# A minibinder against an enterococcal Clp N-terminal domain

The starting design was a helical minibinder of 67 residues, and the modelling could not settle on where it sat against its target, a Clp protease N-terminal domain-containing protein from Enterococcus.

Target sequence: MNIEKMTTTLQEAIAEAQQIAVTRKHQDIDIAHVWKIFLQPNHFGRNFYTDAGLDVESFEHEIDRLLDEYPVVSGGNVQYGQNLSQNFFRLLNEADQIRESFGDEFLSTEVVILALMKLKNYPLTVYLNKNGLSKKELRKNIEEMRGGERVTSQNQE

Starting design: DLTDEEEELIAQAVPAIKRARRRAASGDDDDDDDDEELFELLSKIILLMSRGNRPAYRRFREELRSQ

Predicted starting complex, target first:
């Protein structure tokens, strides 16, 4: 995995997700923390899912439900948001394989969004499938959005 | 200027990543203990990079590339 090659947009989303984990007193940053950022009004992910026909407000509520279930840890020496969850690491590995299939040099937000569909038993993936979204459809939407363009710089969306 | 913690993290992470890349290239089965150590190091490196710490990020990239 080329961990050192993420777009700036993806790096910023992870940093914002870390702040959610700190605020909620979660030790790990999980997929749900990142998706909460992806669905904010000014982020690519909100428009992407809306255009795919998803009720994004309902999806946001499902994300909040998962965040509410994540273990809250208290203590004077506890450090929050210091590790990525195992699920998030698996997601990044799947995303790197998809990145290669697109011929991208940098790991992008839309590739990470697509990679979630490879985690078939993760609660958000199950939710998306039940709401009519498939990996094949989302990949097609990404390819149409790009028009054959590849992500070859760190600041490219 | 990197902190002592940042320097130590990079010094541990770069060799661990290079070992993992060699194992993937050879097709060996994963060693679960090595995977746990690598996971923790990678998590910390990803978070370091996401915080916009350019000197540490640049140092990490150069050391990873140098071999």

Every structure here was computed, as was every verdict on whether binding rose, fell or held; nothing was measured. Each mutant was built on, and compared with, the best design so far, called the template.

## I17R, F39Y, M49Y and Y57K

The first mutant combined I17R in helix 1, F39Y and M49Y in helix 2, and Y57K in helix 3. Without a reliable pose, the old residues had no assignable partners. The variant showed better predicted binding and became the template.

R17 formed a salt bridge with target E4 and a hydrogen bond to N2. Y39 lay against target Q86 and F89, while Y49 covered target I3, E4 and Q11 and hydrogen-bonded to Q154. K57 hydrogen-bonded to target Q11. Aromatic packing flanked by polar anchors plausibly fixed the orientation, though no single mutation can take the credit.

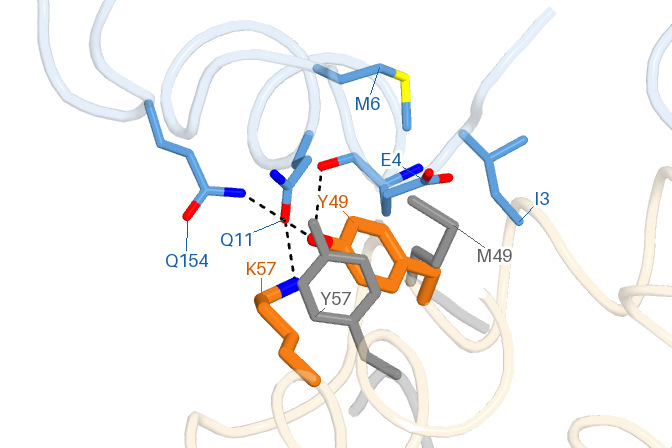
M49Y and Y57K beside target I3, E4, M6, Q11 and Q154, with old side chains gray, new ones orange and target residues blue. Each close-up shows one of several predicted models, with close polar atoms joined by dashes; the text follows the consensus of the predictions, so the two can differ.

## S43M, S50Y and L64H

In helix 2, S43 touched target N83 and hydrogen-bonded to the L84 backbone, and S50 rested on target Q11 and I14. L64, in helix 3, leaned on target E4. Together, S43M, S50Y and L64H came out as probably far looser than the template. No reliable pose remained, perhaps because both serines occupied spaces too tight for large replacements.

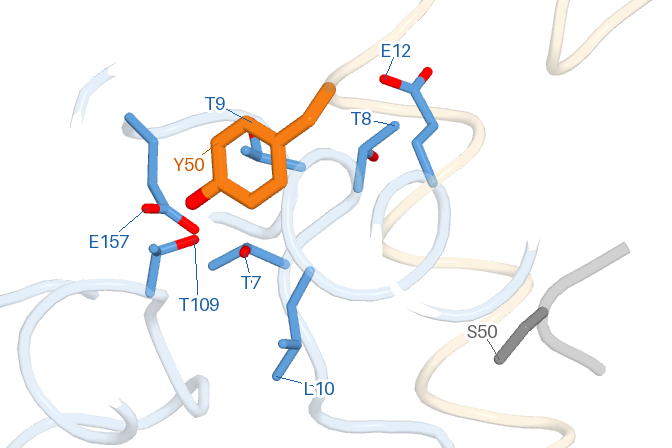
S50Y overlaid on the template's pose, with target T7, T8, T9, L10 and E12.

## L64F

L64F alone exchanged the leucine against target E4 for an aromatic ring. The modelled complex was likely much looser, and its arrangement became uncertain. That modest contact does not explain so large a loss.

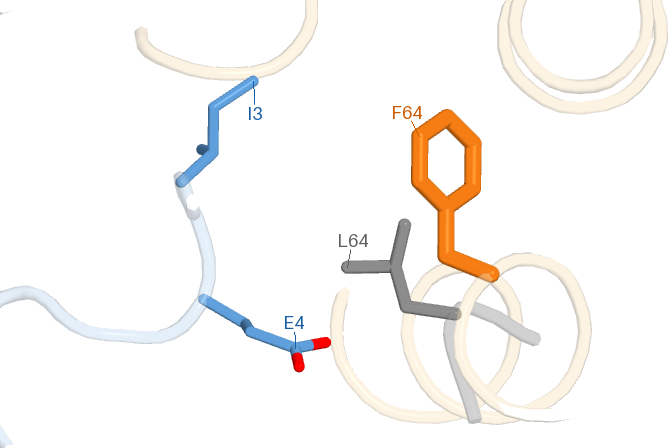
L64F with target I3 and E4.

## R17Y, S43V and I46V

R17 held target N2 and E4, S43 bonded to the target's L84 backbone, and I46, in helix 2, nestled among target I3, L84 and F89. With R17Y, S43V and I46V, predicted binding worsened sharply and the pose was lost. The mutant gave up a charge, a hydroxyl and some hydrophobic bulk at once, any of which could have mattered.

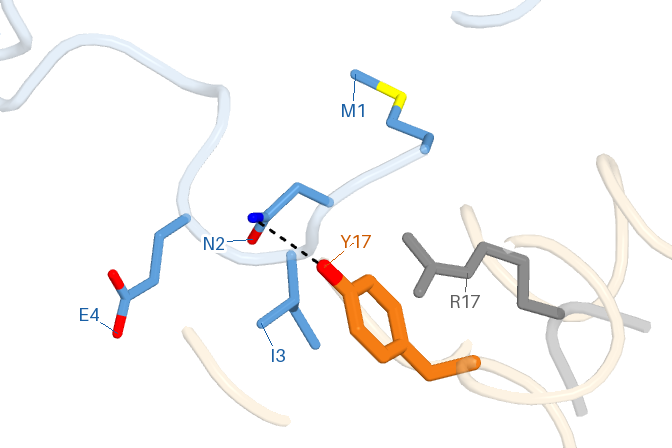
R17Y with target M1, N2, I3 and E4.

## Y39F, L47Y and L64F

Y39 lay on target Q86 and F89, L47 in helix 2 met target Q18, I29, Q82 and L84, and L64 touched target E4. The set Y39F, L47Y and L64F was predicted to underperform the template badly, with no settled placement. L64F had done as much alone, so the other mutations cannot be judged here.

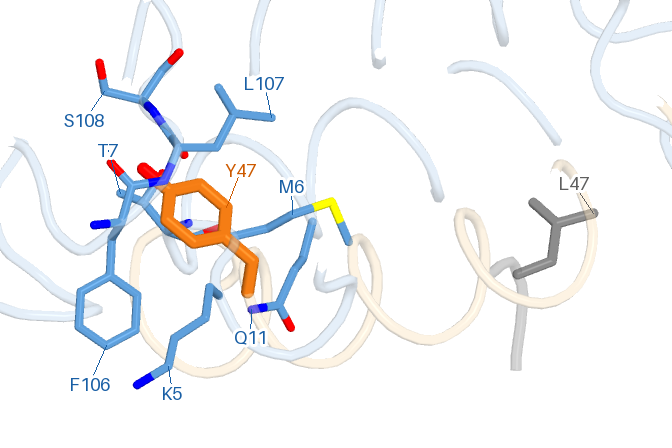
L47Y overlaid on the template's pose, with target K5, M6, T7, Q11 and F106.

## L42I, Y49W, F60N and R61E

L42, in helix 2, rested on target F89, and Y49 spanned target I3, E4 and Q11. In helix 3, F60 covered target I3, and R61 grazed target E4 and Q154. The variant carrying L42I, Y49W, F60N and R61E showed far poorer predicted binding and could not be placed reliably. Stripping a ring from target I3 and putting an acid near E4 are both plausible causes.

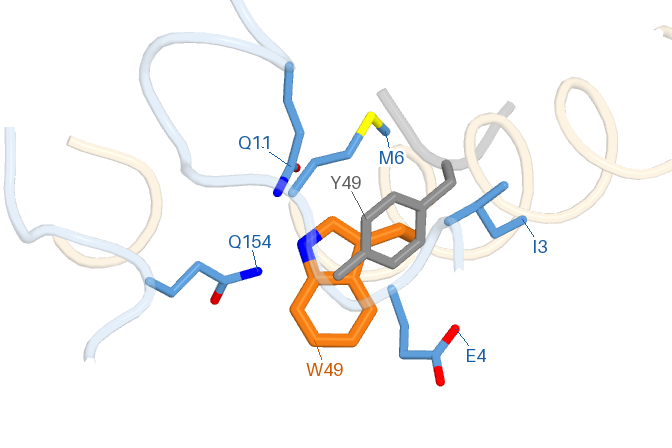
Y49W overlaid on the template's pose, with target I3, E4, M6, Q11 and Q154.

## R61K

R61K kept the positive charge on a residue that only brushed target E4 and Q154. It was flagged as probably much looser than the template, with no dependable pose. The contacts offer no explanation.

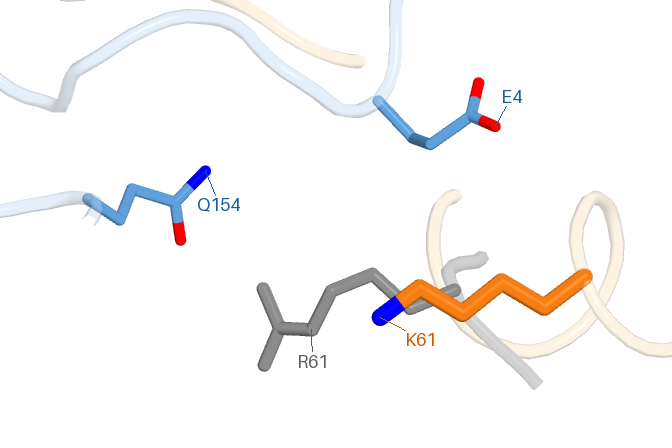
R61K with target E4 and Q154.

## D30P, L47V and S50A

D30, in helix 2, had no lasting partner on the target. L47 met target Q18, I29, Q82 and L84, and S50 sat on target Q11 and I14. With D30P, L47V and S50A, the modelled complex was likely tighter, and this mutant became the template.

P30 stayed clear of the target. V47 kept target I29, Q82 and L84, trading Q18 for N83, and A50 kept the serine's partners. Binder S43 stopped packing against target N83, but Y39 gained contact with target S85 and hydrogen bonds to the L84 and Q86 backbone. Smaller nonpolar side chains may have seated helix 2 better, although none of these mutations was tested alone.

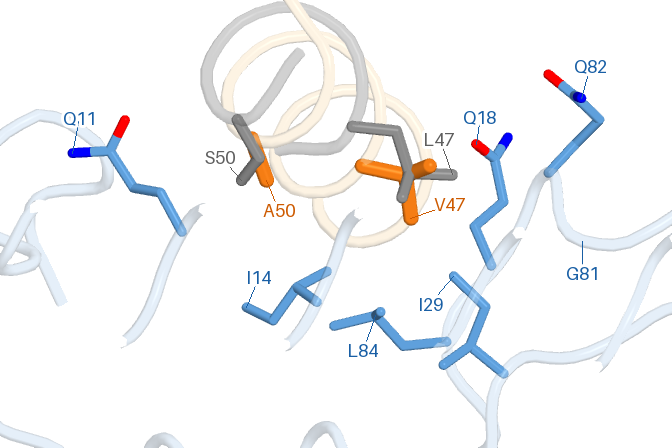
L47V and S50A with target Q11, I14, Q18, I29, Q82 and L84.

## L42G, Y49K, K57H and L64R

L42 touched target F89, Y49 now covered target I3, E4, M6 and Q11, K57 bonded to target Q11, and L64 met target E4. Predicted binding worsened greatly with L42G, Y49K, K57H and L64R, and no clear pose emerged. Glycine would remove packing and could weaken the helix, while lysine is probably a poor substitute for a broad ring.

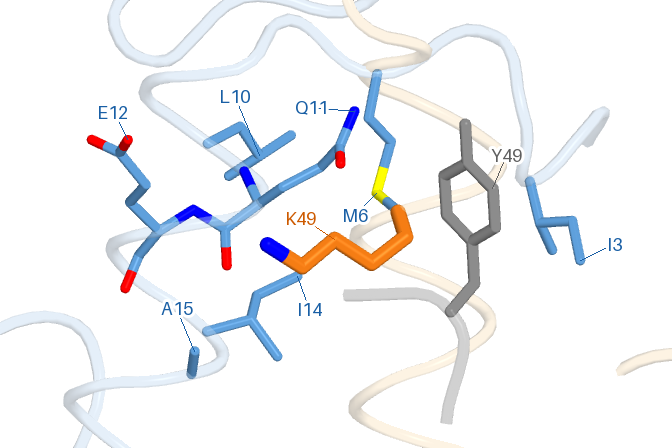
Y49K overlaid on the template's pose, with target I3, M6, L10, Q11 and I14.

## I46L

I46L replaced the isoleucine lodged among target I3, L84, F89 and L92 with its isomer. The mutant was predicted to fall far short of the template and lost its defined placement. Since size and hydrophobicity hardly changed, this patch seems to select for isoleucine's particular shape.

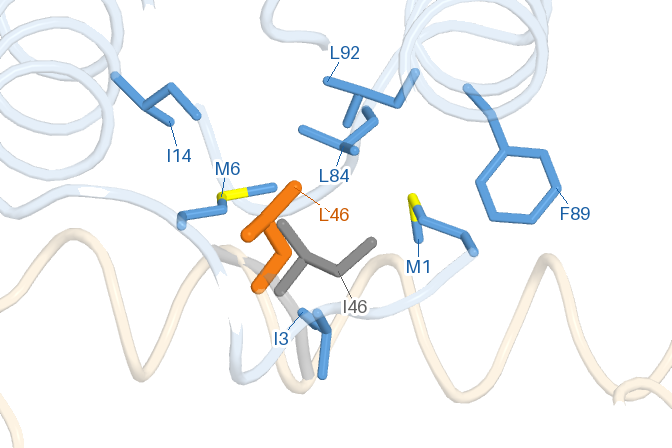
I46L with target I3, M6, I14, L84, F89 and L92.

## S43Q, I46K and R61H

S43 bonded to the target's L84 backbone, I46 filled the adjoining hydrophobic patch, and R61 now lay against target E4. The S43Q, I46K and R61H variant showed much poorer computed binding, without a trustworthy pose. Burying a lysine where even leucine was rejected may have been enough.

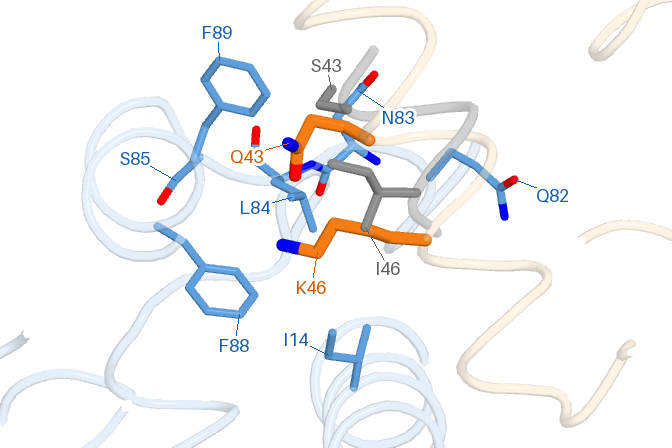
I46K and S43Q overlaid on the template's pose, with target I14, N83, L84 and F89.

## E5D, E36I and R51Y

E5, in helix 1, skimmed target Q79. In helix 2, E36 hydrogen-bonded to target Q86 and R51 lay along target Q18. E5D, E36I and R51Y together came out as probably far looser, and the pose became indeterminate. These contacts do not identify a culprit.

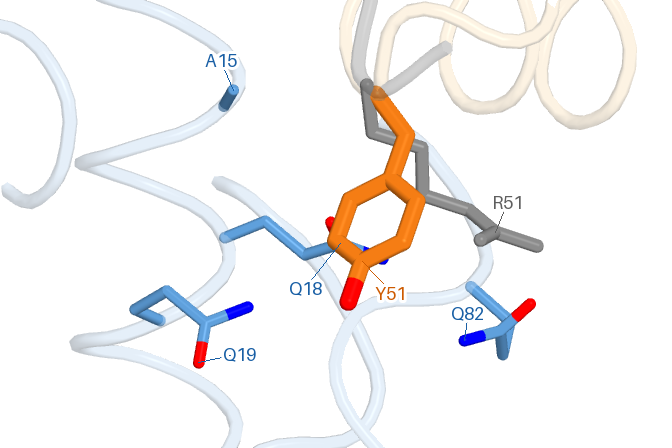
R51Y with target A15, Q18, Q19 and Q82.

## Y49N

Y49N put a short amide in place of the ring covering target I3, E4, M6 and Q11. The modelled complex was likely much looser and had no consistent geometry. Asparagine presumably could not reach across that surface, which argues that the tyrosine's packing mattered.

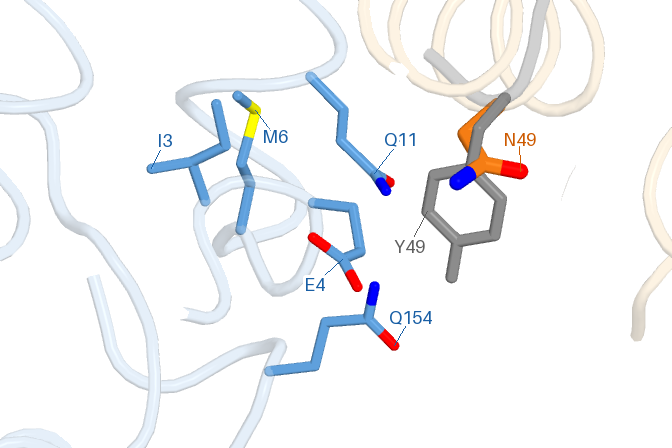
Y49N with target I3, E4, M6, Q11 and Q154.

## K44P, A50D and R61H

K44, in helix 2, touched target N83, A50 faced target Q11 and I14, and R61 met target E4. With K44P, A50D and R61H, expected binding dropped steeply and the binder could not be positioned. A mid-helix proline and a carboxylate against target I14 are both likely liabilities.

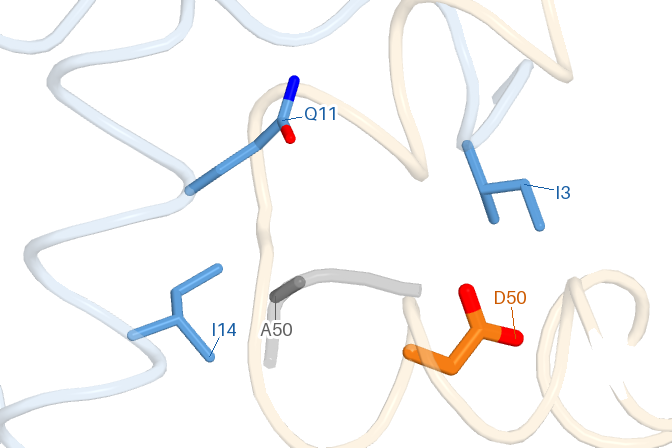
A50D overlaid on the template's pose, with target I3, Q11 and I14.

## R17K, S43A and L64Y

R17 formed a salt bridge with target E4, L64 leaned on the same glutamate, and S43 bonded to the target's L84 backbone. R17K, S43A and L64Y were predicted to trail the template by a wide margin, leaving no firm pose. Alanine fits wherever serine does, so any harm at position 43 probably came from losing the hydroxyl, but the other mutations confound that reading.

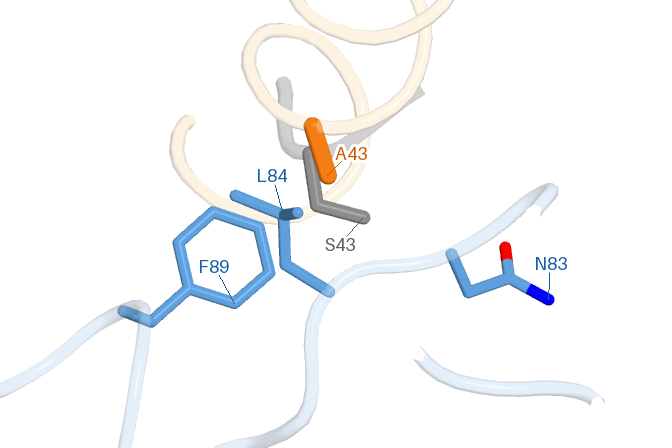
S43A with target N83, L84 and F89.

## L64W

L64W put the largest aromatic side chain where leucine touched target E4. The variant showed essentially unchanged predicted binding, and the template was kept. W64 lay on target I3 instead, and binder R65 replaced R17 as the salt-bridge partner of target E4, perhaps an even trade. Bulk alone therefore seems not to explain the L64F result, although that came from an earlier template.

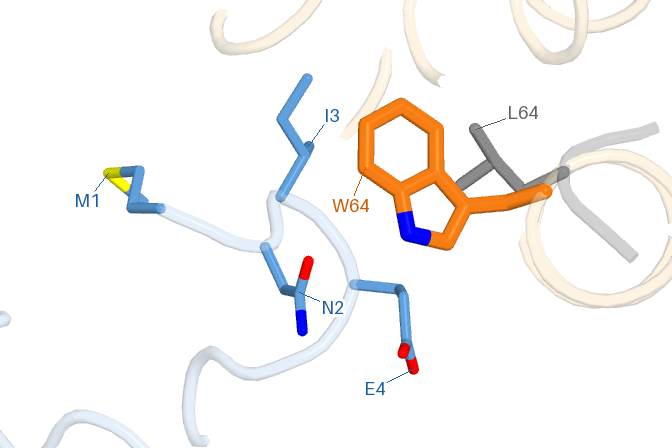
L64W with target M1, N2, I3 and E4.

## R61K on the current template

R61K was tried again, now with R61 resting on target E4. It was flagged as probably tighter and became the template.

K61 made no persistent contact with the target. Binder R17 gained a hydrogen bond to the target's M1 backbone, L38 reached target F89, and F60 reached target E4. Meanwhile, binder Y39 lost its bond to the target's Q86 backbone, S43 its packing on L84, and K44 its contact with N83. The benefit thus looks indirect, and the earlier, opposite result suggests that it depended on the accompanying D30P, L47V and S50A.

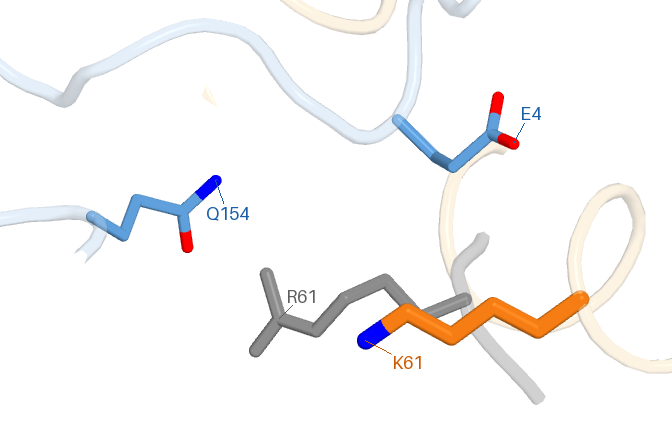
R61K with target E4 and Q154.

## E40G, R51I and R65A

Neither E40 in helix 2 nor R65 in helix 3 engaged the target steadily, whereas R51 lay along target Q18 and hydrogen-bonded to it. With E40G, R51I and R65A, the modelled complex was likely tighter, and the mutations were kept.

G40 and A65 had no steady partners either, but I51 settled on target A15. Binder V47 picked up packing on target L84, and E36 lost its bond to target Q86. A compact hydrophobe may suit the small nonpolar surface of A15, though its share of the gain is unknown.

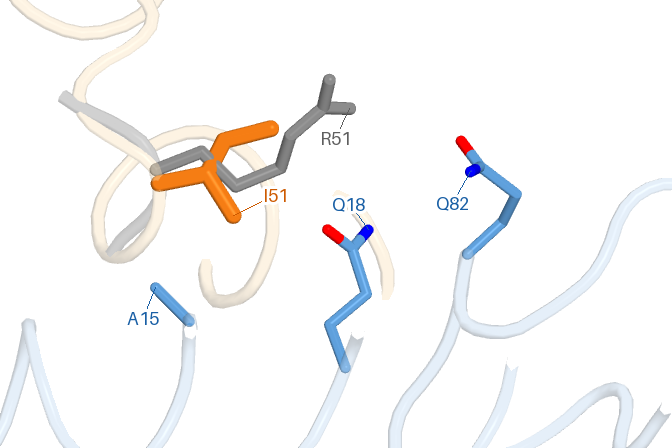
R51I with target A15, Q18 and Q82.

## The final design

That last mutant was the best overall, with a confidently modelled interface and far better predicted binding than the start. It carried I17R, D30P, F39Y, E40G, L47V, M49Y, S50A, R51I, Y57K, R61K and R65A.

Final sequence: DLTDEEEELIAQAVPARKRARRRAASGDDPDDDDDEELYGLLSKIIVLYAIGNRPAKRRFKEELASQ

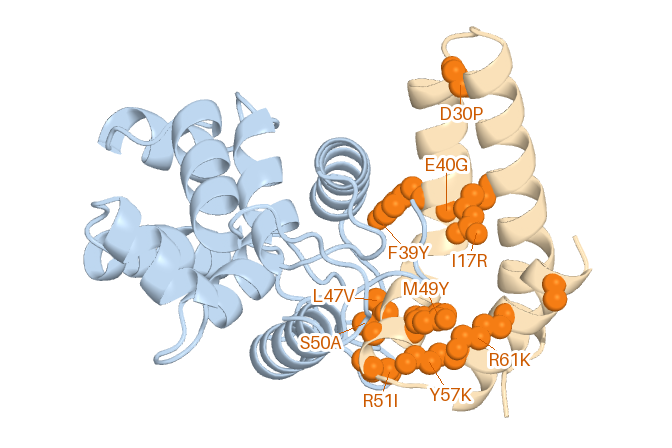
The final complex, with the target pale blue, the binder pale orange and side chains that differ from the start as orange spheres.

## What this target wants

The predictions favor a binder that lays helix 2 across the hydrophobic patch of target I3, L84, F89 and L92. The firmest evidence is for isoleucine at binder position 46 and tyrosine at 49, the latter over target I3 and E4. Binder L38, Y39 and L42 surround target F89, while I45 and F60 add cover for target I3. Compact nonpolar residues appear to suit positions 47, 50 and 51, facing target I29, I14 and A15 respectively.

Around that core, the models favor well-placed polar groups. Binder Y39 and S43 bond to the target's L84 backbone, R17 pairs with target E4, R21 bonds to target N2, and K57 to target Q11. Position 64 accepted leucine or tryptophan, and lysine was preferred at 61 only in the later background.

The predictions argue against reshaping position 46 or shrinking 49. More tentatively, since these changes came in groups, they disfavor replacing S43, putting bulk or charge at 50, and placing proline or glycine within the contacting stretch at 44 or 42.